# Binder design against the *Pseudomonas amygdali* Aot protein: reading the interface side chain by side chain

The target is the arginine/ornithine transport operon protein Aot from *Pseudomonas amygdali*, possibly just one domain of it. The binder is an 86-residue helical minibinder.

Target sequence: MAAVEPVTTPVGGLLVFCAMPGEHVEAGQLIAEVIDPISDTVACIHALNAGLLYARSLRRMATAGMVIAHIAGTQAYRSGYLLSP

Starting binder sequence: SLRAELERFAGLRSYADRRRMVAERLRSPADVARYKAEFRELVEEFEDDQARELLRMFEGAPPGTRTVEYIALVLFQQLVDVEARQ

The two are predicted to dock like this:
Amino acid sequence: MAAVEPVTTPVGGLLVFCAMPGEHVEAGQLIAEVIDPISDTVACIHALNAGLLYARSLRRMATAGMVIAHIAGTQAYRSGYLLSP
Amino acid sequence: SLRAELERFAGLRSYADRRRMVAERLRSPADVARYKAEFRELVEEFEDDQARELLRMFEGAPPGTRTVEYIALVLFQQLVDVEARQ
């Protein structure tokens, strides 16, 4: 019963991560920017929930709808299997 | 050399510091032109398709844009990650 947030991008482009792997992130924190290198426009991608940023894409070019990161939420830490010895 | 810059980049512990380093290195059109040439040499040392694609994007990016800084940042990060995986 892991509460995992899949972070997705609504657009394709160059994927620039703004948070380090293993970092605890806050709700609303900027996780990544996706840059269209032709138009020089930037989409900002934020975490919805606080948690541990434990995985991010190895691909540097994103496509629309792609999952770019996973955040393990605090709910998973409270549900027992992450918080129990 | 750009190899020394890569090593310095790898040693920075925060994303903000890494972005600052790249921004400082690409302040002028002359700096951007130099980095395009130096990255070409450095990327040839790596057998990595993503690094080559990022280099192509970097070579085509106009100086003085946010795009050129972002591509350089991602290219440094990719090369650090490739070395770490070997």

## How the starting design sits

Helices 2, 4 and 5 of the binder face the target. On helix 5, binder Tyr70, Leu73 and Val74 cover a greasy strand surface including target Leu14, Val16, Ile35 and Val42. On helix 2, Tyr15 packs against target Val16 and Cys18, while Arg19 forms a salt bridge with target Glu33. Around target Arg60, binder Gln50 (helix 4), Gln78 and Asp81 (both helix 5) supply polar contacts. Thr67, at the start of helix 5, hydrogen-bonds to target Asp40.

Treat every structure and every effect on binding below as a model's reasonable guess; nothing here has been measured.

## Helices 2 and 5 over the Val16 strand

When p.Tyr15Val/p.Arg19Tyr/p.Arg66Ala is introduced into the parent sequence, here the starting design, binding to the target is predicted to decline sharply. Tyr15 and Arg19 had been holding Val16, Cys18 and Glu33, while Arg66 sat loosely near Asp40 and Val42. The model finds no placement of the variant it trusts, so there are no new contacts to read. Two positively charged side chains are gone, which may matter beside acidic Glu33 and Asp40, but the three replacements can't be separated. The parent stays.

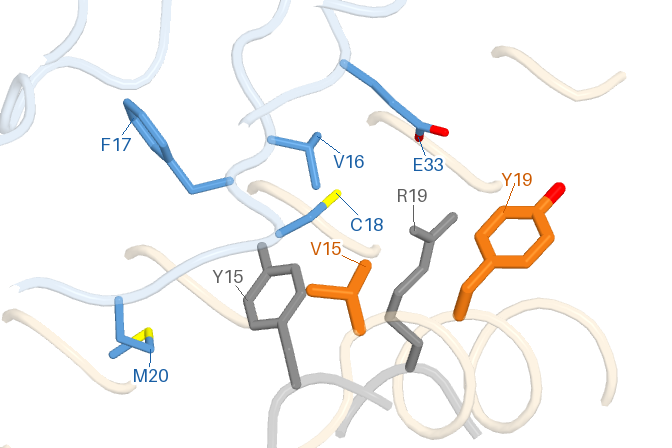
Close-up of p.Tyr15Val and p.Arg19Tyr near target Val16, Phe17, Cys18, Met20 and Glu33, with the old side chains gray, the new ones orange and the target's residues blue. Throughout, dashed lines are the polar contacts of just the one model drawn; a bond that most other predictions lack is treated as absent in the text.

Set against the same parent sequence, the affinity of the p.Tyr15Met/p.Val74Trp/p.Gln78Tyr variant is predicted to come out far behind. Before the change, Val74 nestles against Leu14, Val16 and Arg60, and Gln78 hydrogen-bonds to Arg60. Again the variant has no reliable docked position. The much larger side chain at 74 may simply not fit there, though that is a guess. The parent is unchanged.

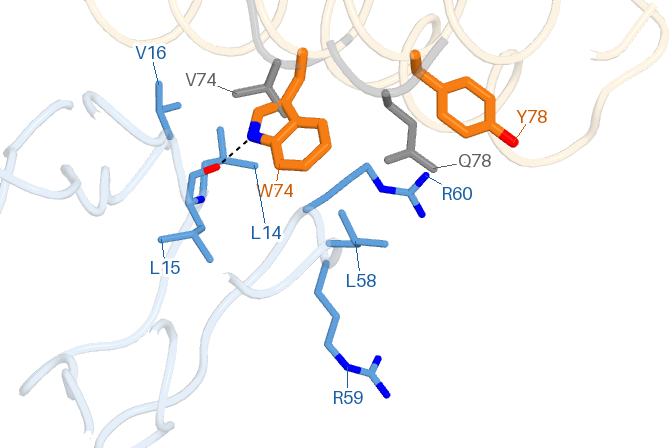
Close-up of p.Val74Trp and p.Gln78Tyr near target Leu14, Leu15, Val16, Leu58, Arg59 and Arg60.

## Position 78 and target Arg60

p.Gln78His in the binder: likely a much better binder than the parent sequence, by the model's estimate. This is a lone replacement, so the predicted gain belongs to it. Gln78 offers Arg60 a hydrogen bond; His78 keeps that bond and also packs on the arginine. The likely reason is that histidine combines a polar group with a flat aromatic ring. Nearby, binder Gln77 now packs on target Phe17 and Arg85 on Leu58. His78 is carried forward in the new parent.

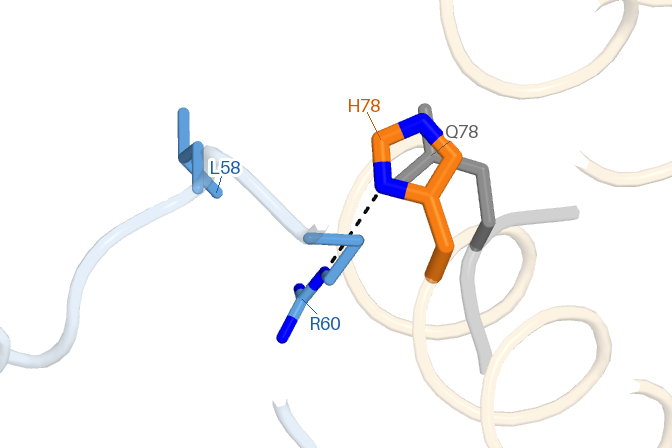
Close-up of p.Gln78His near target Leu58 and Arg60.

## Position 15, between Glu33 and Cys18

Given p.Tyr15Phe alone, binding of this binder to the target is predicted to drop. In this parent, Tyr15 packs on Val16, Cys18 and Glu33 and hydrogen-bonds to Glu33. Phe15 keeps the greasy contacts and adds Phe17, but without a hydroxyl it loses the bond to Glu33, which plausibly accounts for the decline. Tyr15 stays for now.

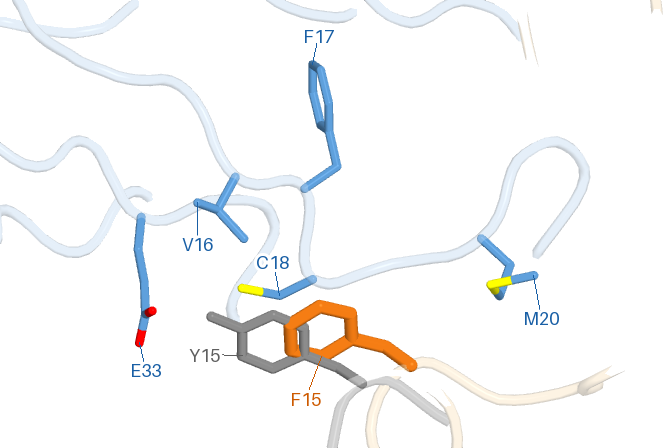
Close-up of p.Tyr15Phe near target Val16, Phe17, Cys18, Met20 and Glu33.

## Position 77, between Phe17 and Arg60

For the p.Arg18Thr/p.Gln77Phe/p.Arg85Leu variant, binding to the target probably deteriorates badly, according to the model. Gln77 had been doing several jobs: its side chain hydrogen-bonds to the backbone of Phe17 and to Arg60, and it packs on Phe17 too. Arg18 packs on Met20, and Arg85 on Leu58. Phenylalanine can't make Gln77's side-chain hydrogen bonds, which may contribute. With no dependable pose and three replacements at once, the blame can't be assigned. The parent is kept.

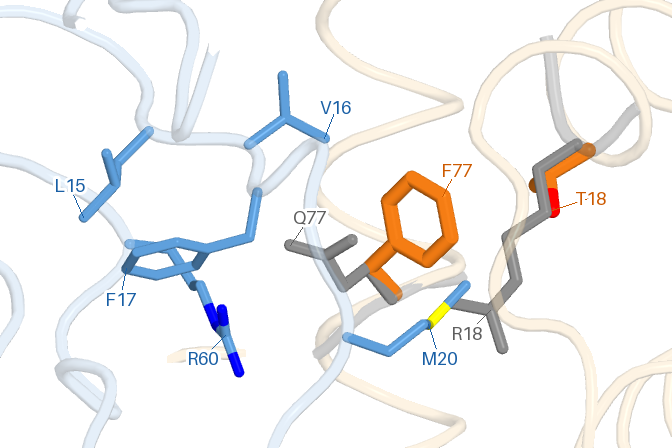
Close-up of p.Gln77Phe and p.Arg18Thr, with the variant laid onto the earlier design's pose, near target Leu15, Val16, Phe17, Met20 and Arg60.

The complex between the target and the p.Leu54Phe/p.Gln77Met/p.Arg85Lys variant is predicted to bind far less tightly than the parent sequence. This time the contacts can be read. Phe54 still packs on Arg60, as Leu54 did. Met77 shifts to Val16, and only its backbone now hydrogen-bonds to Arg60; the side-chain bonds are gone. Lys85 has no lasting contact, and binder Gln50 loses its bonds to the backbones of Leu58 and Arg60. Lost polar contacts are the plainest explanation, but it's a shared one. The parent stands.

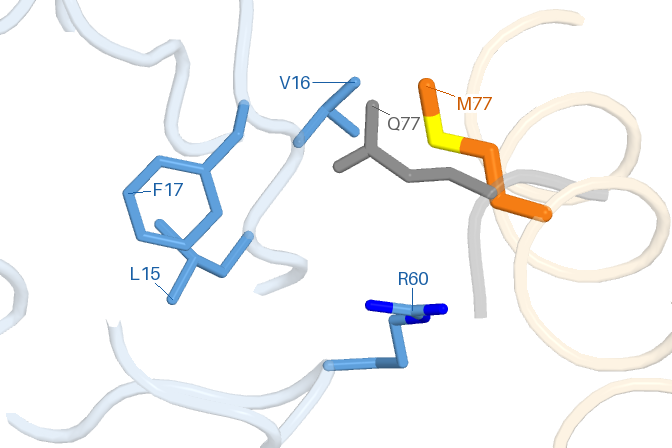
Close-up of p.Gln77Met near target Leu15, Val16, Phe17 and Arg60.

When p.Tyr15Trp/p.Gln77Leu/p.Asp81Glu is introduced into the parent sequence, the model expects binding to the target to decline steeply. Asp81 had salt bridges with Arg56 and Arg60, and Glu81 keeps that charge on a longer side chain. Leu77, however, is another side chain that can't hydrogen-bond, and Trp15 is bulkier than tyrosine. No trustworthy pose comes back, so the contacts don't tell us which replacement hurts. Nothing is carried forward.

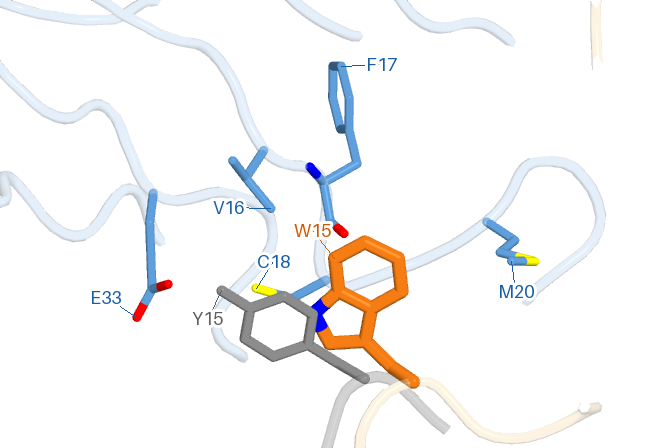
Close-up of p.Tyr15Trp near target Val16, Phe17, Cys18, Met20 and Glu33.

## The face of helix 5: positions 66, 70 and 74

Set against the parent sequence, the affinity of the p.Arg66Asn/p.Tyr70Arg/p.Val74Thr variant is predicted to come out ahead. Arg66 had a salt bridge with Asp40; Asn66 gives that up but hydrogen-bonds to Asp40 through both side chain and backbone. Tyr70 had a hydrogen bond to Glu33; Arg70 replaces it with a salt bridge and still packs on Ile35. Thr74 gains a hydrogen bond to the backbone of Leu15, while packing on Leu14 and Arg60. The opposite charges of Arg70 and Glu33 probably help, though no trial separates the trio. All three join His78 in the new parent.

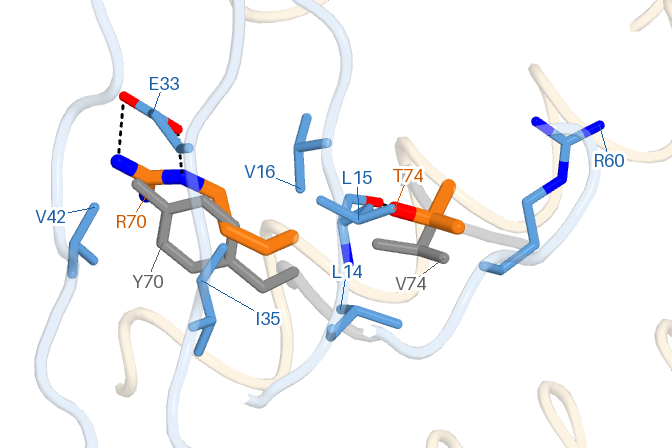
Close-up of p.Tyr70Arg and p.Val74Thr near target Leu14, Leu15, Val16, Glu33, Ile35, Val42 and Arg60.

## Position 78 in the new background

p.His78Gln in the binder: likely a poorer binder than the parent sequence, on the model's reckoning. This reverses the earlier replacement by itself. Gln78 retains the hydrogen bond to Arg60 but loses the packing, while Gln50 picks up contact with Arg59. That fits the idea that the histidine ring contributes something beyond its polar contact. His78 stays.

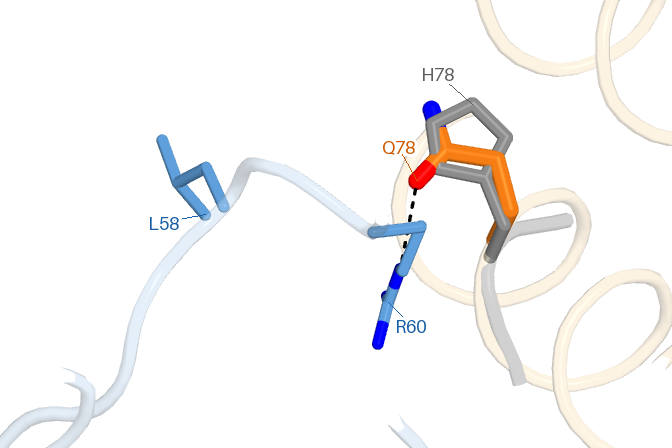
Close-up of p.His78Gln near target Leu58 and Arg60.

## Around the acidic residues Glu33 and Asp40

Given p.Tyr15Trp/p.Arg70His/p.Gln77His, binding of this binder to the target is predicted to drop heavily. In the parent, Tyr15 hydrogen-bonds to Glu33, Arg70 forms a salt bridge with it, and Gln77 packs on Arg56. Histidine is less reliably charged than arginine, so the hold on Glu33 may weaken. The variant has no credible pose, however, and the replacements remain tangled together. The parent is retained.

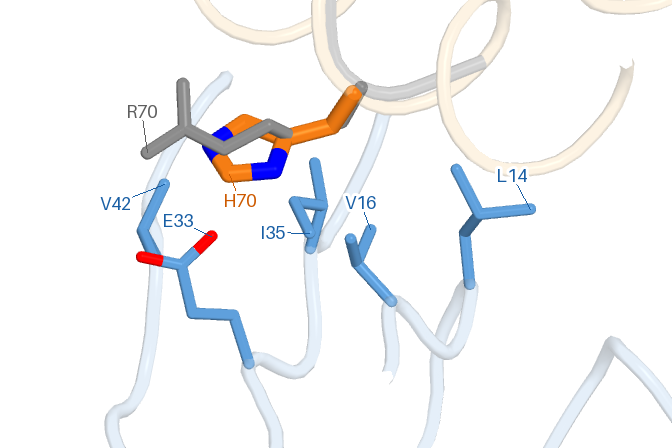
Close-up of p.Arg70His, with the variant laid onto the earlier design's pose, near target Leu14, Val16, Glu33, Ile35 and Val42.

For the p.Tyr15Glu/p.Gln50Lys/p.Thr65Glu variant, binding to the target probably deteriorates severely, the model suggests. Tyr15 touches Glu33, Gln50 bonds to the backbones of Leu58 and Arg60, and Thr65, in a loop, packs on Asp40. Each replacement brings a charge near a target residue of the same sign, so repulsion is a reasonable inference. The model can't place the variant with any assurance, and the parent remains.

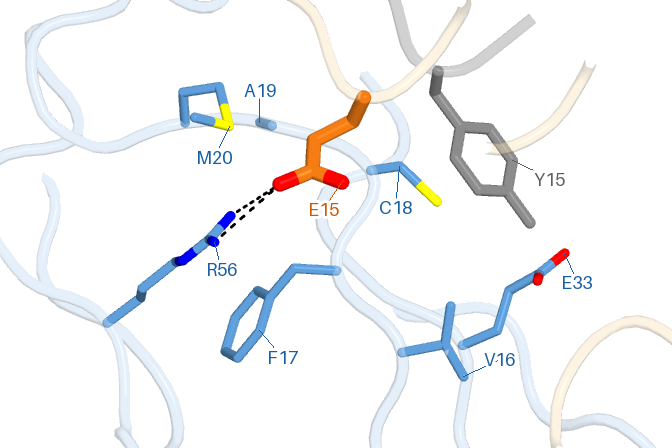
Close-up of p.Tyr15Glu near target Val16, Phe17, Cys18, Ala19, Met20, Glu33 and Arg56.

## The rim: positions 85, 13 and 18

The complex between the target and the p.Arg85Ala variant is predicted to bind about as tightly as the parent sequence. Arg85 has no favorable contact in this parent; it merely sits near the like-charged Arg60. Ala85 makes no steady contact either, so little seems to be lost. The parent keeps Arg85.

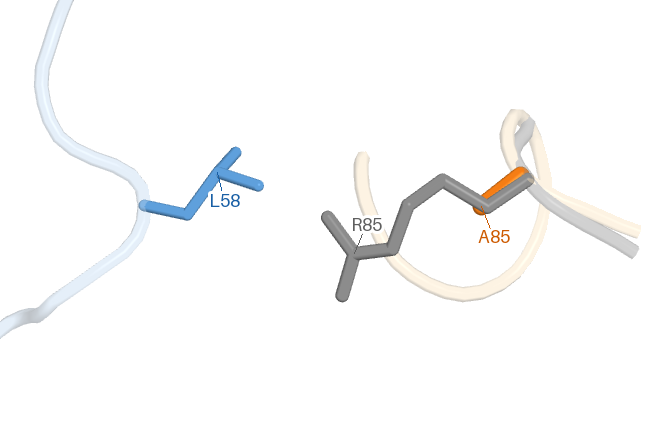
Close-up of p.Arg85Ala near target Leu58.

When p.Arg13Ala/p.Arg18Tyr/p.His78Glu is introduced into the parent sequence, binding to the target is expected to hold roughly steady. Arg13 only grazes Met20, and Ala13 has no steady contact. Arg18 packs on Met20, whereas Tyr18 hardly reaches it. Glu78 trades histidine's hydrogen bond and packing for a salt bridge with Arg60. Opposite charges may offset what is lost, but the combination hides any individual effects. None is carried forward.

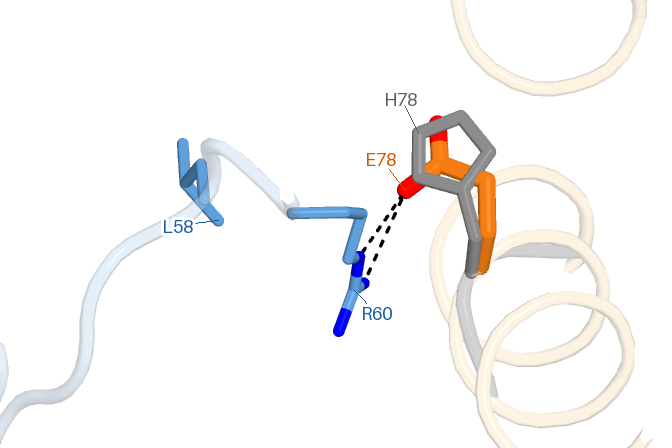
Close-up of p.His78Glu near target Leu58 and Arg60.

## Helix 2 again, with position 71

Set against the parent sequence, the affinity of the p.Tyr15Phe/p.Ala23Arg/p.Ile71Ala variant is predicted to come out ahead. Phe15 gives up the hydrogen bond to Glu33 and packs on Phe17 and Cys18. Arg23, like Ala23, has no steady contact with the target, and Ala71 only skims Leu14, where Ile71 packed. Elsewhere, Thr74 gains a hydrogen bond to Arg60 while His78 loses its contacts there. Phe15 alone looked worse before Arg70 was present; Arg70's salt bridge with Glu33 may make the tyrosine hydroxyl less necessary. The contacts don't settle it. All three replacements enter the parent.

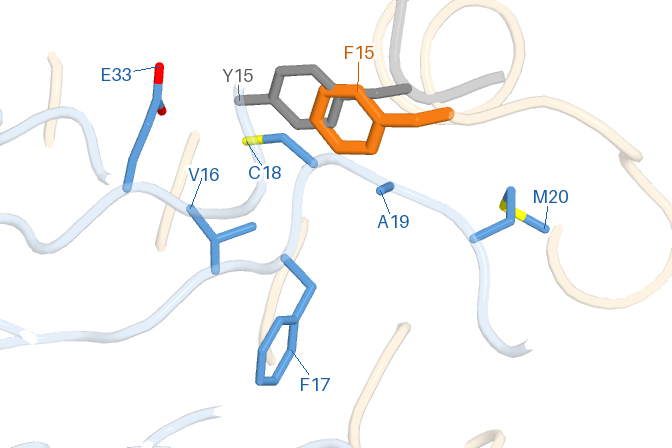
Close-up of p.Tyr15Phe near target Val16, Phe17, Cys18, Ala19, Met20 and Glu33.

## Glu33, Asp40 and the Cys18 pocket

p.Glu53Arg/p.Thr65Ser/p.Arg70His in the binder: likely a poorer binder than the parent sequence, the model indicates. His70 keeps its packing on Val16 and Ile35 but has a hydrogen bond to Glu33 in place of the salt bridge. Ser65 has only a faint contact with Asp40, and Arg53 has none that lasts. Binder Arg19 does gain a salt bridge with Glu33, evidently without making up the difference. Weaker charge pairing at 70 is a plausible cause, not an isolated one. The parent holds.

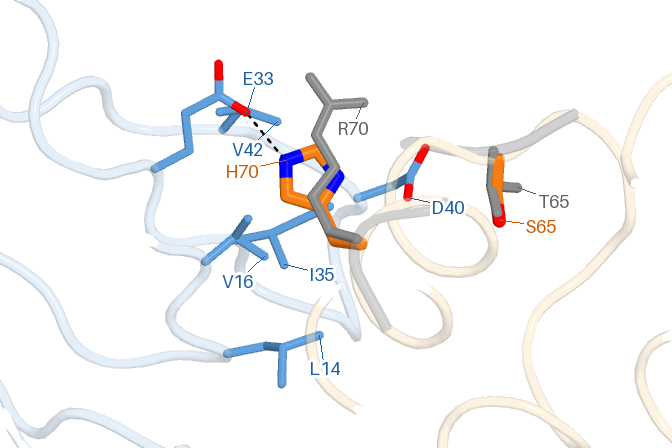
Close-up of p.Arg70His and p.Thr65Ser near target Leu14, Val16, Glu33, Ile35, Asp40 and Val42.

Given p.Phe15Ser/p.Glu53Tyr/p.Leu73Phe, binding of this binder to the target is predicted to drop dramatically. Ser15 still touches Cys18 but loses Phe17, as expected for a small polar side chain replacing a large aromatic one. Tyr53 gains packing on Met61, and Phe73 stays on Val16 as Leu73 did. Thr74 also loses its bond to the backbone of Leu15. The shrunken contact at 15 is a likely contributor, but the trio isn't split. The parent is left as it was.

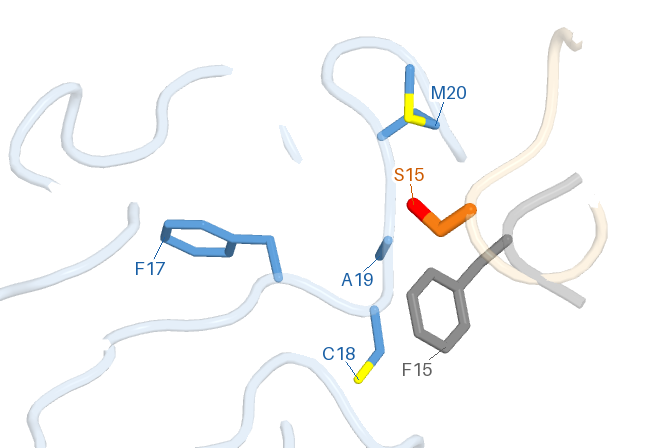
Close-up of p.Phe15Ser near target Phe17, Cys18, Ala19 and Met20.

## The final design

The overall best is therefore the parent carrying p.Tyr15Phe/p.Ala23Arg/p.Arg66Asn/p.Tyr70Arg/p.Ile71Ala/p.Val74Thr/p.Gln78His. It is predicted to bind far better than the starting design.

Final binder sequence: SLRAELERFAGLRSFADRRRMVRERLRSPADVARYKAEFRELVEEFEDDQARELLRMFEGAPPGTNTVERAALTLFQHLVDVEARQ

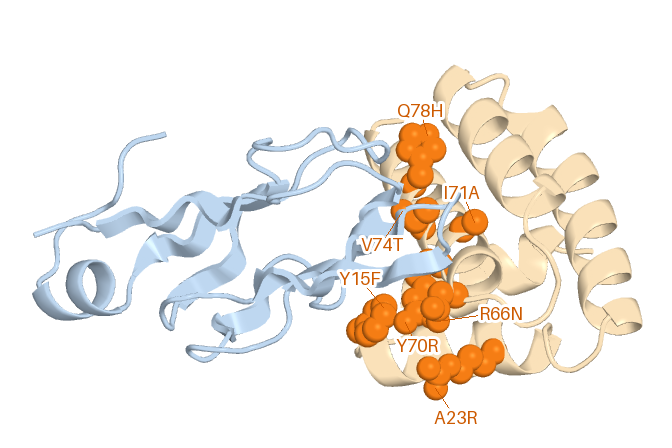
The whole final complex, with the target pale blue, the binder pale orange and the side chains that differ from the start shown as orange spheres.

## What this target wants from a binder

The predictions favor a greasy core with polar, charge-matched edges. At position 15, they favor a large aromatic side chain against Phe17 and Cys18: tyrosine in the earlier background, phenylalanine in the final one. Tryptophan, valine, methionine, glutamate and serine all appear there only in losing combinations. Leu73 covers Val16.

Facing Glu33, Arg70 looks best, and histidine there appears only in losing company. Near Asp40, Asn66, Thr65 and Thr67 supply small, polar contacts; adding negative charge looks unwise. Thr74 suits the spot between Leu14, Val16 and Arg60, bonding to the backbone of Leu15.

Around Arg60, Gln50, Gln77 and Asp81 provide hydrogen bonds or negative charge. Every replacement tried at 77 (phenylalanine, methionine, leucine, histidine) sits in a losing combination, so glutamine is the safer choice. At 78, histidine beats glutamine in both direct comparisons, and glutamate may do as well, although His78 no longer touches Arg60 in the final model. Position 85 tolerates alanine, so it's a poor place to look for affinity.